# Fitting a nanobody to a GntR regulator

An aspartate stood out from a helix at the centre of the binding site, with further acidic side chains on one side and a stretch of leucines, valine and alanine on the other. It belonged to the target, the helix-turn-helix regulatory protein GntR from Bifidobacterium. All structures and binding effects described here were computed, and none should be taken as an experimental result.

Target sequence: MKFSVSDDSDKPKYEQLKTQIRSAVYSGELTEGQALPSLRRLAAELGVSVLTVARAYDELADEGIVRNEQGRGTFVALRSGEVLRRRLLTKTRENLEEACAAAQRADISMQELEQMLAEIYADIEQQRLG

Starting nanobody: EVQLVESGGGVVQPGGSLRLSCAASGSGFRIKIVYWYRQAAGIERELIATILSGGGTDYVDSVKGRFTISRDNSENTMYLQMNSLRAEDTGLYYCAALALVDGESRQYWGQGTLVTVSS

Structure prediction before any mutation:
Amino acid sequence: MKFSVSDDSDKPKYEQLKTQIRSAVYSGELTEGQALPSLRRLAAELGVSVLTVARAYDELADEGIVRNEQGRGTFVALRSGEVLRRRLLTKTRENLEEACAAAQRADISMQELEQMLAEIYADIEQQRLG
Amino acid sequence: EVQLVESGGGVVQPGGSLRLSCAASGSGFRIKIVYWYRQAAGIERELIATILSGGGTDYVDSVKGRFTISRDNSENTMYLQMNSLRAEDTGLYYCAALALVDGESRQYWGQGTLVTVSS
């Protein structure tokens, strides 16, 4: 697998790295129990400071995605895919709550909202397949 | 605000040992990541050891097996155990940390403690 970071992004490099590692775990590219590269090795490969990688790994461990093991390094946590799915489901619910609140203020009916959802979902699905 | 103060440096013979300490003080902080750097005269500062919140460590090859980074979160104190010291280990040793302060992560540096390894 390959990771990359960009100086041109609005997001800090450690956030860019976290997002890519989460994606790799969710997709199965990184499997439960798999070792991540050492801090120094990944920093060298990406051309970033060790501090950047250390921060990314530390925060991912706080999220339950990886596990730092004394004397052994950093590994993909057991059930990390389940943790990531739960995180996405929570975010989906939050976004829907906001959308429903806005729709009610605008007197958009449930039927209209369902049609909007179907169209948005279909548009996103087409973009992912293209 | 966080202040890091190193101690434990001194003069030691080749093959000897020293334990460096780094005490963090201030209010409203939590230490996330600890680093130790060293700097010999006229040379750029070198990162030699890192320890993450969960205890994962990383070392530069020249100190692996001889130096051990550790931390005591209850005392906000970080350590570098240095064994089998060599003349080339002589230099100013800095503690650094990434700390969460008022909801933001910020990098802090100590002022350094001098280690001299002389025959």

Residues were numbered sequentially along each chain, without an antibody scheme. In the starting model, that aspartate, target Asp58, was hydrogen bonded to binder Ser53 and lay against binder Ile33. The binder had an Asp58 of its own, paired with target Arg40.

## Round 1: p.Ser53Tyr/p.Gly55Asn

Both edits fell in CDR2, where Ser53 hydrogen bonded to target Asp58 and Gly55 grazed target Gln70 and Gly71. With them in place, the target was predicted to be engaged less well than by the starting design, which remained the current lead. No reliable binding geometry emerged. A tyrosine ring may have been too large to reproduce serine's close polar contact.

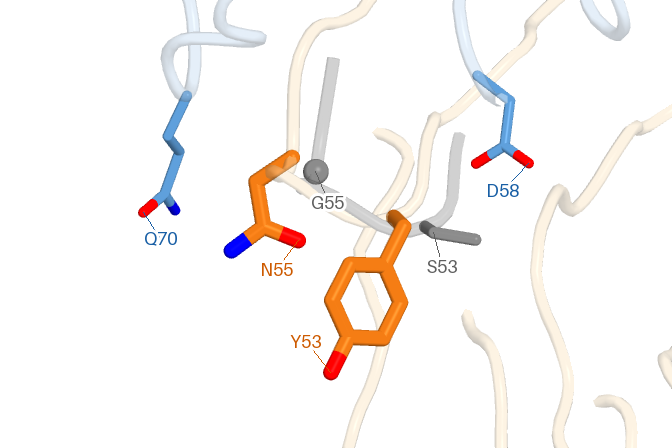
Edits p.Ser53Tyr/p.Gly55Asn near target Asp58 and Gln70, with old side chains gray, new ones orange and target residues blue. Here and below, any dashes link polar atoms that lie close in one sampled model; some don't hold up in repeat predictions, and the text doesn't count them.

## Round 2: p.Gly55Leu/p.Leu98Ala

Binder Gly55 sat at the rim of the site, while Leu98 in CDR3 rested against target Arg55. With these edits, the binder was predicted to underperform the current lead. Its placement was uncertain, but alanine probably could not cover the arginine's hydrocarbon stem as leucine had.

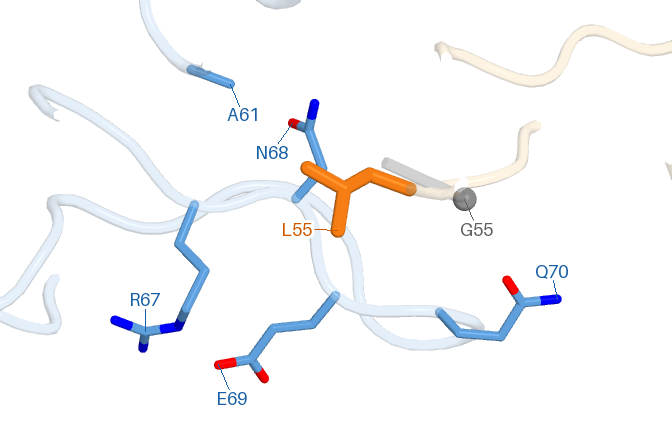
Edit p.Gly55Leu, overlaid on the earlier pose, near target Asn68, Glu69 and Gln70.

## Round 3: p.Lys32Arg/p.Gly56Leu

Lys32 in CDR1 formed a salt bridge with target Glu59, and Gly56 in CDR2 brushed target Asn68 and Glu69. With both replaced, the modelled binder appeared to bind more tightly, and it became the current lead.

Arg32 now bridged to target Asp58 and Asp62, while Leu56 nestled against target Leu39, Asn68 and Gly73. Binder Leu52 shifted from target Asn68 to Asp58, binder Thr50 left target Leu39, and binder Leu47 lost its backbone hydrogen bond to target Arg40. Arginine's broad guanidinium group can span neighbouring carboxylates, and leucine buries surface that glycine cannot reach. Either could have outweighed the losses.

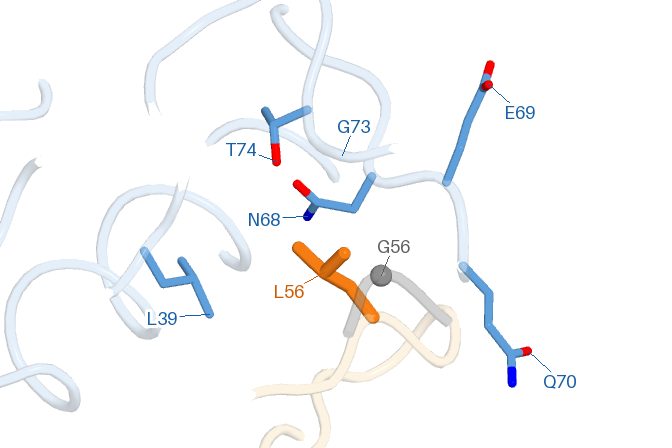
Edit p.Gly56Leu among target Leu39, Asn68 and Gly73.

## Round 4: p.Arg32Ser/p.Gly55Tyr

Binder Arg32 paired with target Asp58 and Asp62, and binder Gly55 just reached target Gln70. After these edits, predicted engagement was far worse than for the current lead, and no dependable pose was found. Serine, short and neutral, could not have kept the salt bridges, though a bulky ring at position 55 may also have mattered.

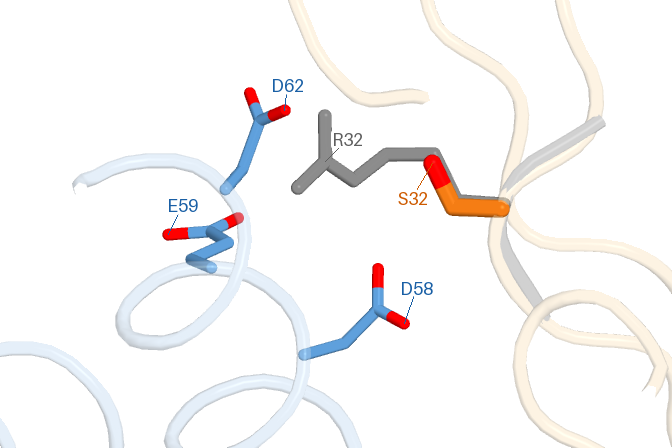
Edit p.Arg32Ser, overlaid on the earlier pose, beside target Asp58, Glu59 and Asp62.

## Round 5: p.Arg30Ser/p.Gly55His

Arg30 in CDR1 also formed a salt bridge with target Asp62, whereas Gly55 made only its glancing contact. The edited binder was computed to fall far short of the current lead. Its contacts could not be assigned. Removing positive charge opposite the acidic patch was a plausible cause, inseparable here from losing the glycine.

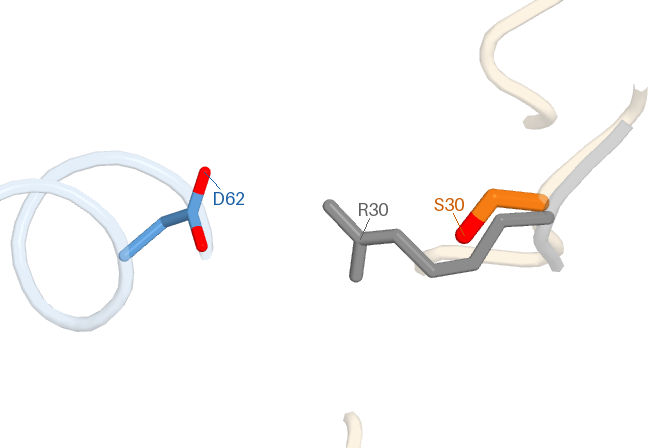
Edit p.Arg30Ser, overlaid on the earlier pose, near target Asp62.

## Round 6: p.Ser53Arg/p.Gln107Ile

Binder Ser53 held target Asp58 through both backbone and side chain, and Gln107 in CDR3 skimmed target Leu51. With these edits, the binder appeared in the model to bind less tightly than the current lead.

Arg53 formed salt bridges with target Asp58 and Asp62, but serine's hydrogen bonds disappeared and binder Leu52 came away from target Ala54. Ile107 remained peripheral. The new ion pairs may have been a poor trade, since binder Arg32 already served those carboxylates.

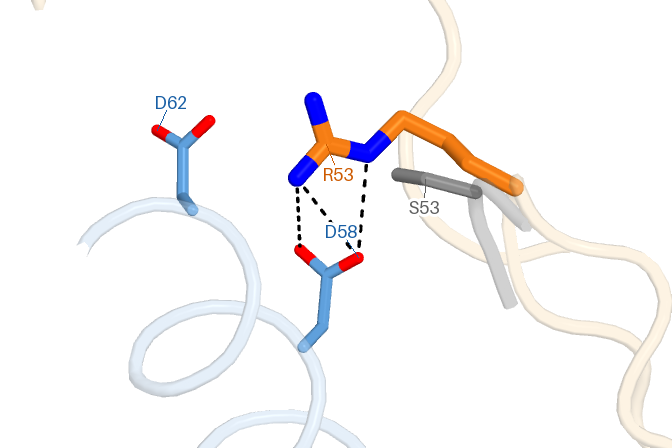
Edit p.Ser53Arg beside target Asp58 and Asp62.

## Round 7: p.Ile31Leu/p.Gln107Glu

Ile31 in CDR1 had no persistent target contact, and binder Gln107 lay at the edge of target Leu51. With these edits in place, the target was predicted to be engaged better than by the current lead, and both were carried forward.

Neither new side chain gained a contact. Elsewhere, binder Arg32 added a hydrogen bond to the backbone of target Asp58 and leaned on target Glu59, while framework Tyr37 met target Leu51. Binder Leu52 lost touch with target Ala54. The edits may have adjusted the loops indirectly, but their own contacts did not explain the gain.

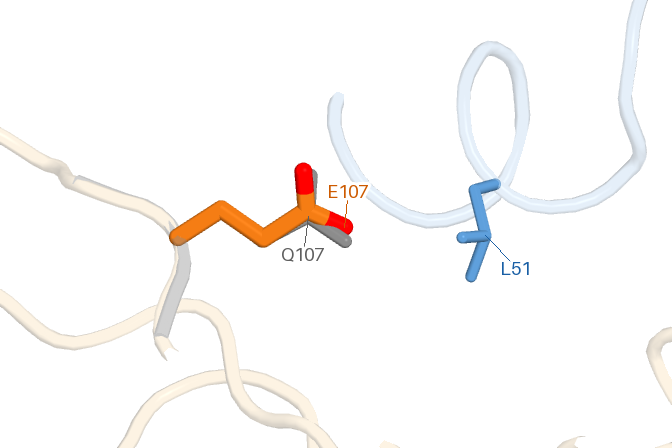
Edit p.Gln107Glu near target Leu51.

## Round 8: p.Arg30Tyr/p.Leu98Asp

Binder Arg30 paired with target Asp62, and binder Leu98 lay along target Arg55. With both changed, the binder was predicted to underperform the current lead by a wide margin, and it had no trustworthy pose. Tyrosine removed a positive charge while aspartate added a negative one. Any attraction to target Arg55 apparently failed to repay the lost salt bridge and nonpolar packing.

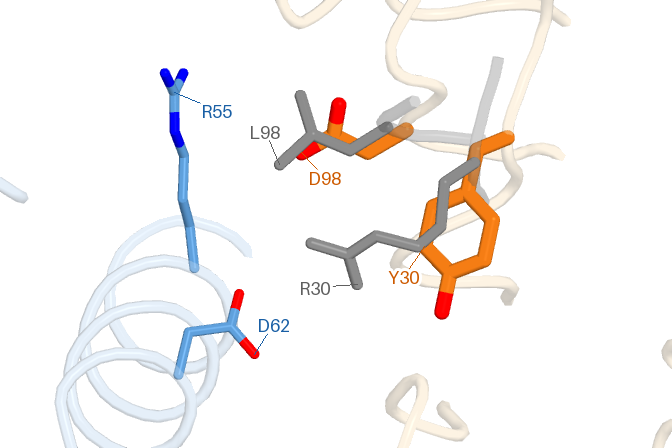
Edits p.Arg30Tyr/p.Leu98Asp with target Arg55 and Asp62.

## Round 9: p.Leu52Lys/p.Gly54Asp

In CDR2, Leu52 pressed against target Asp58, and Gly54 lightly touched target Asn68 and Gln70. With these edits, predicted binding was far weaker than the current lead's. The geometry was unresolved, but burying new charges in this closely fitted loop would likely have been costly.

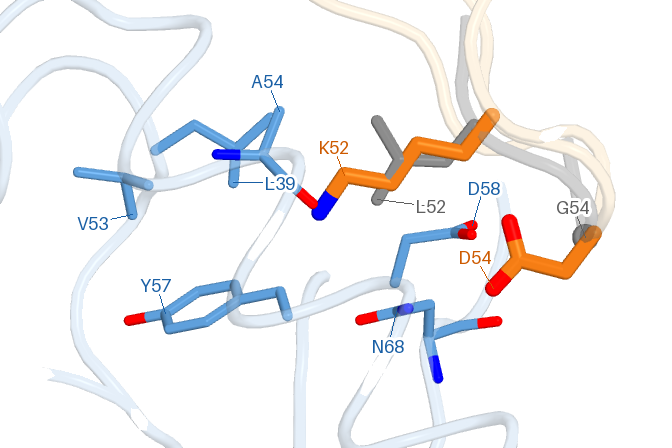
Edits p.Leu52Lys/p.Gly54Asp, overlaid on the earlier pose, near target Ala54, Tyr57, Asp58 and Asn68.

## Round 10: p.Tyr35Ala/p.Asp58Lys

Tyr35 in CDR1 covered target Leu51, and the binder's Asp58 in CDR2 formed a salt bridge with target Arg40. The variant was computed to engage the target far worse than the current lead and could not be placed with confidence. Alanine presumably uncovered the leucine, while lysine would have set like charges face to face.

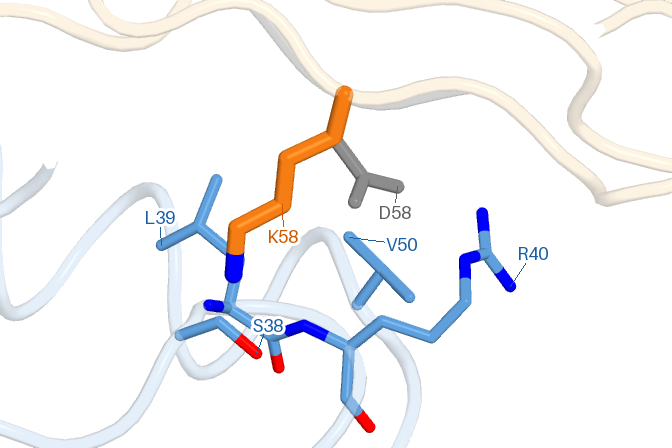
Binder edit p.Asp58Lys, overlaid on the earlier pose, near target Leu39 and Arg40.

## Round 11: p.Gly54Ser/p.Asp58Ile

Binder Gly54 bordered target Asn68 and Gln70, and binder Asp58 both packed and paired with target Arg40. With these edits, the binder was predicted to trail far behind the current lead, again without a clear pose. Together with round 10, this suggested that target Arg40 needed an acidic partner, although neither round isolated that edit.

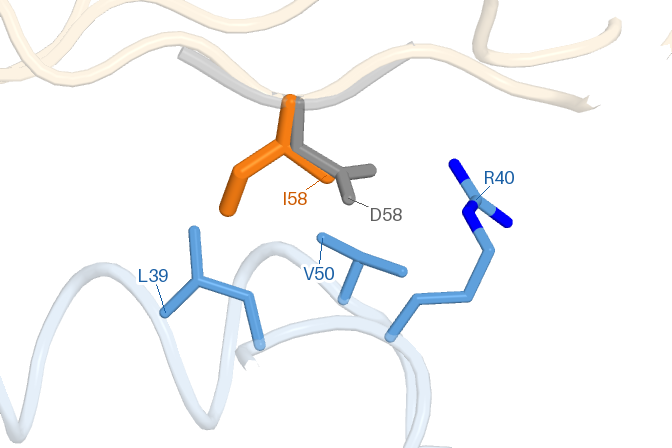
Binder edit p.Asp58Ile, overlaid on the earlier pose, near target Leu39, Arg40 and Val50.

## Round 12: p.Arg32Asn/p.Leu98Tyr

Binder Arg32 engaged target Asp58, Glu59 and Asp62, while binder Leu98 contacted target Arg55. With both replaced, the modelled binder appeared to bind far less tightly than the current lead.

Tyr98 still rested on target Arg55, but Asn32 scarcely reached the aspartates. The missing salt bridges were therefore the likelier cause.

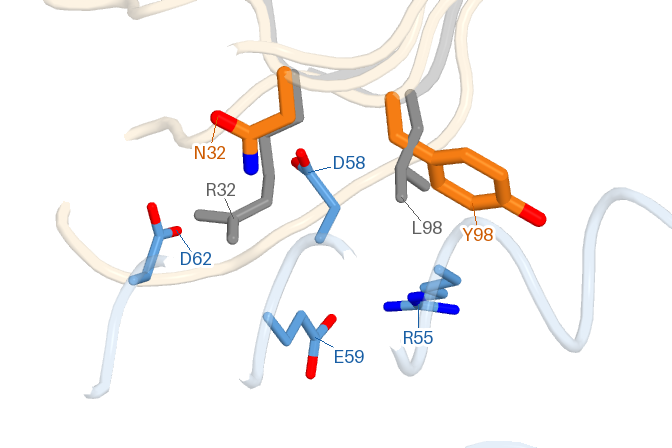
Edits p.Arg32Asn/p.Leu98Tyr with target Arg55, Asp58, Glu59 and Asp62.

## Round 13: p.Leu52Phe/p.Ser53Arg

Binder Leu52 and Ser53 both met target Asp58, by packing and hydrogen bonding respectively. With these edits, predicted engagement was far poorer than for the current lead, and no convincing complex formed. Arg53 had been compatible with a defined pose in round 6, so enlarging its neighbour too may have overcrowded the loop.

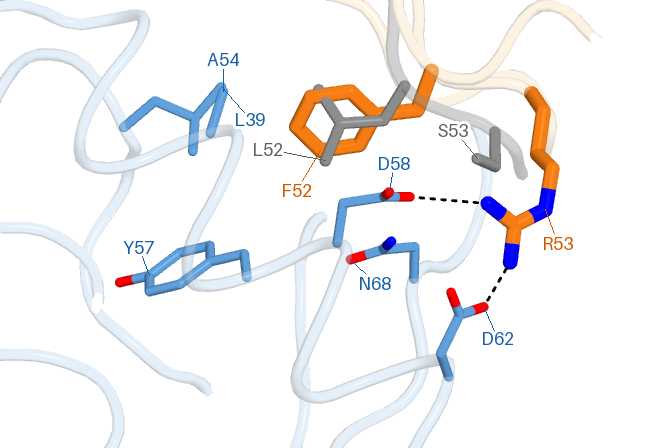
Edits p.Leu52Phe/p.Ser53Arg near target Ala54, Tyr57, Asp58 and Asp62.

## Round 14: p.Arg30Lys/p.Leu31His

Binder Arg30 bridged to target Asp62, and Leu31 beside it had no lasting target contact. The edited binder was predicted to underperform the current lead greatly.

Neither new residue held the target. Binder Tyr37 and Leu47 lost target Leu51, and binder Arg32 lost target Glu59, although binder Asp58 gained target Leu39. Positive charge alone seemed insufficient at position 30, unless histidine had displaced the loop.

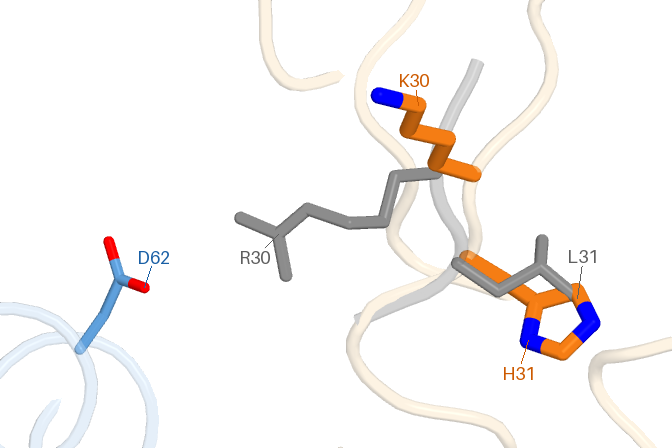
Edits p.Arg30Lys/p.Leu31His near target Asp62.

## Round 15: p.Gly55Pro/p.Tyr59Phe

In CDR2, Gly55 grazed target Gln70, and the backbone of Tyr59 hydrogen bonded to target Arg40. With these edits, the binder was expected to bind less tightly than the current lead.

Phe59 kept the backbone bond, Pro55 settled against target Gln70, and binder Leu52 regained target Ala54. These contacts did not explain the decline. Proline may have strained the turn, or the tyrosine hydroxyl may have mattered.

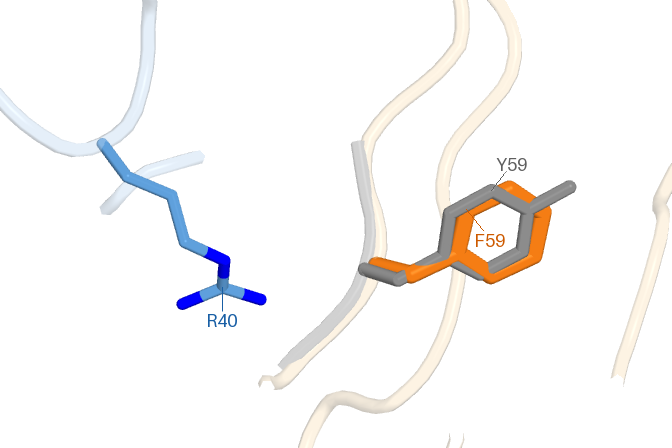
Edit p.Tyr59Phe beside target Arg40.

## Round 16: p.Arg30Tyr/p.Arg32Tyr

Both CDR1 arginines paired with target Asp62, and Arg32 also held target Asp58 and Glu59. With tyrosines in their place, the target was predicted to be engaged far worse than by the current lead. No credible pose remained, probably because neutral rings could not complement the acidic patch.

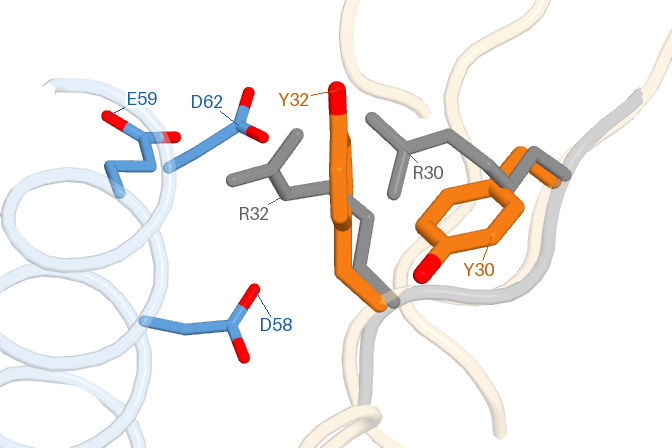
Edits p.Arg30Tyr/p.Arg32Tyr, overlaid on the earlier pose, with target Asp58, Glu59 and Asp62.

## The final design and what the predictions favored

The best design came from round 7 and carried p.Ile31Leu/p.Lys32Arg/p.Gly56Leu/p.Gln107Glu. Its predicted binding was far better than the starting nanobody's, and its interface was modelled with moderate confidence.

Final nanobody: EVQLVESGGGVVQPGGSLRLSCAASGSGFRLRIVYWYRQAAGIERELIATILSGGLTDYVDSVKGRFTISRDNSENTMYLQMNSLRAEDTGLYYCAALALVDGESREYWGQGTLVTVSS

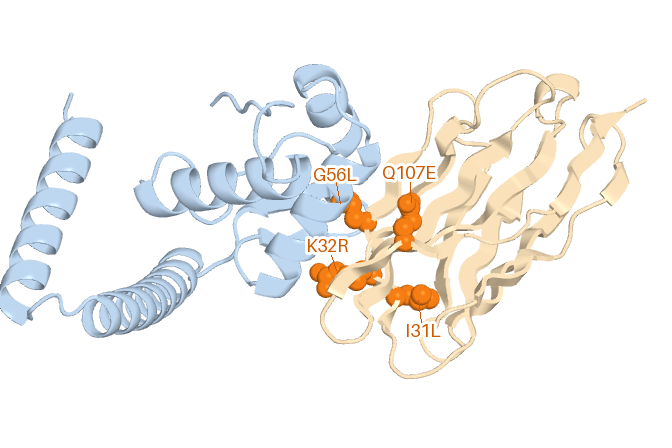
The final complex, with the target pale blue, the binder pale orange and side chains differing from the start as orange spheres.

The predictions favored arginines at binder positions 30 and 32, facing the acidic patch of target Asp58 and Asp62, and an aspartate at binder position 58, facing target Arg40. They also favored a small hydrogen-bonding serine at binder position 53. Nonpolar packing completed the interface: binder Ile33, Leu52 and Leu98 lay along the target helix, binder Tyr35, Tyr37 and Leu47 surrounded target Leu51, and binder Leu56 reached target Leu39, Asn68 and Gly73.

Designs fared worse in the predictions when they removed those charges, enlarged binder positions 52 or 53, or replaced binder Gly54, Gly55 or Leu98. Because every edit was tested alongside another, each single-position preference remained an inference.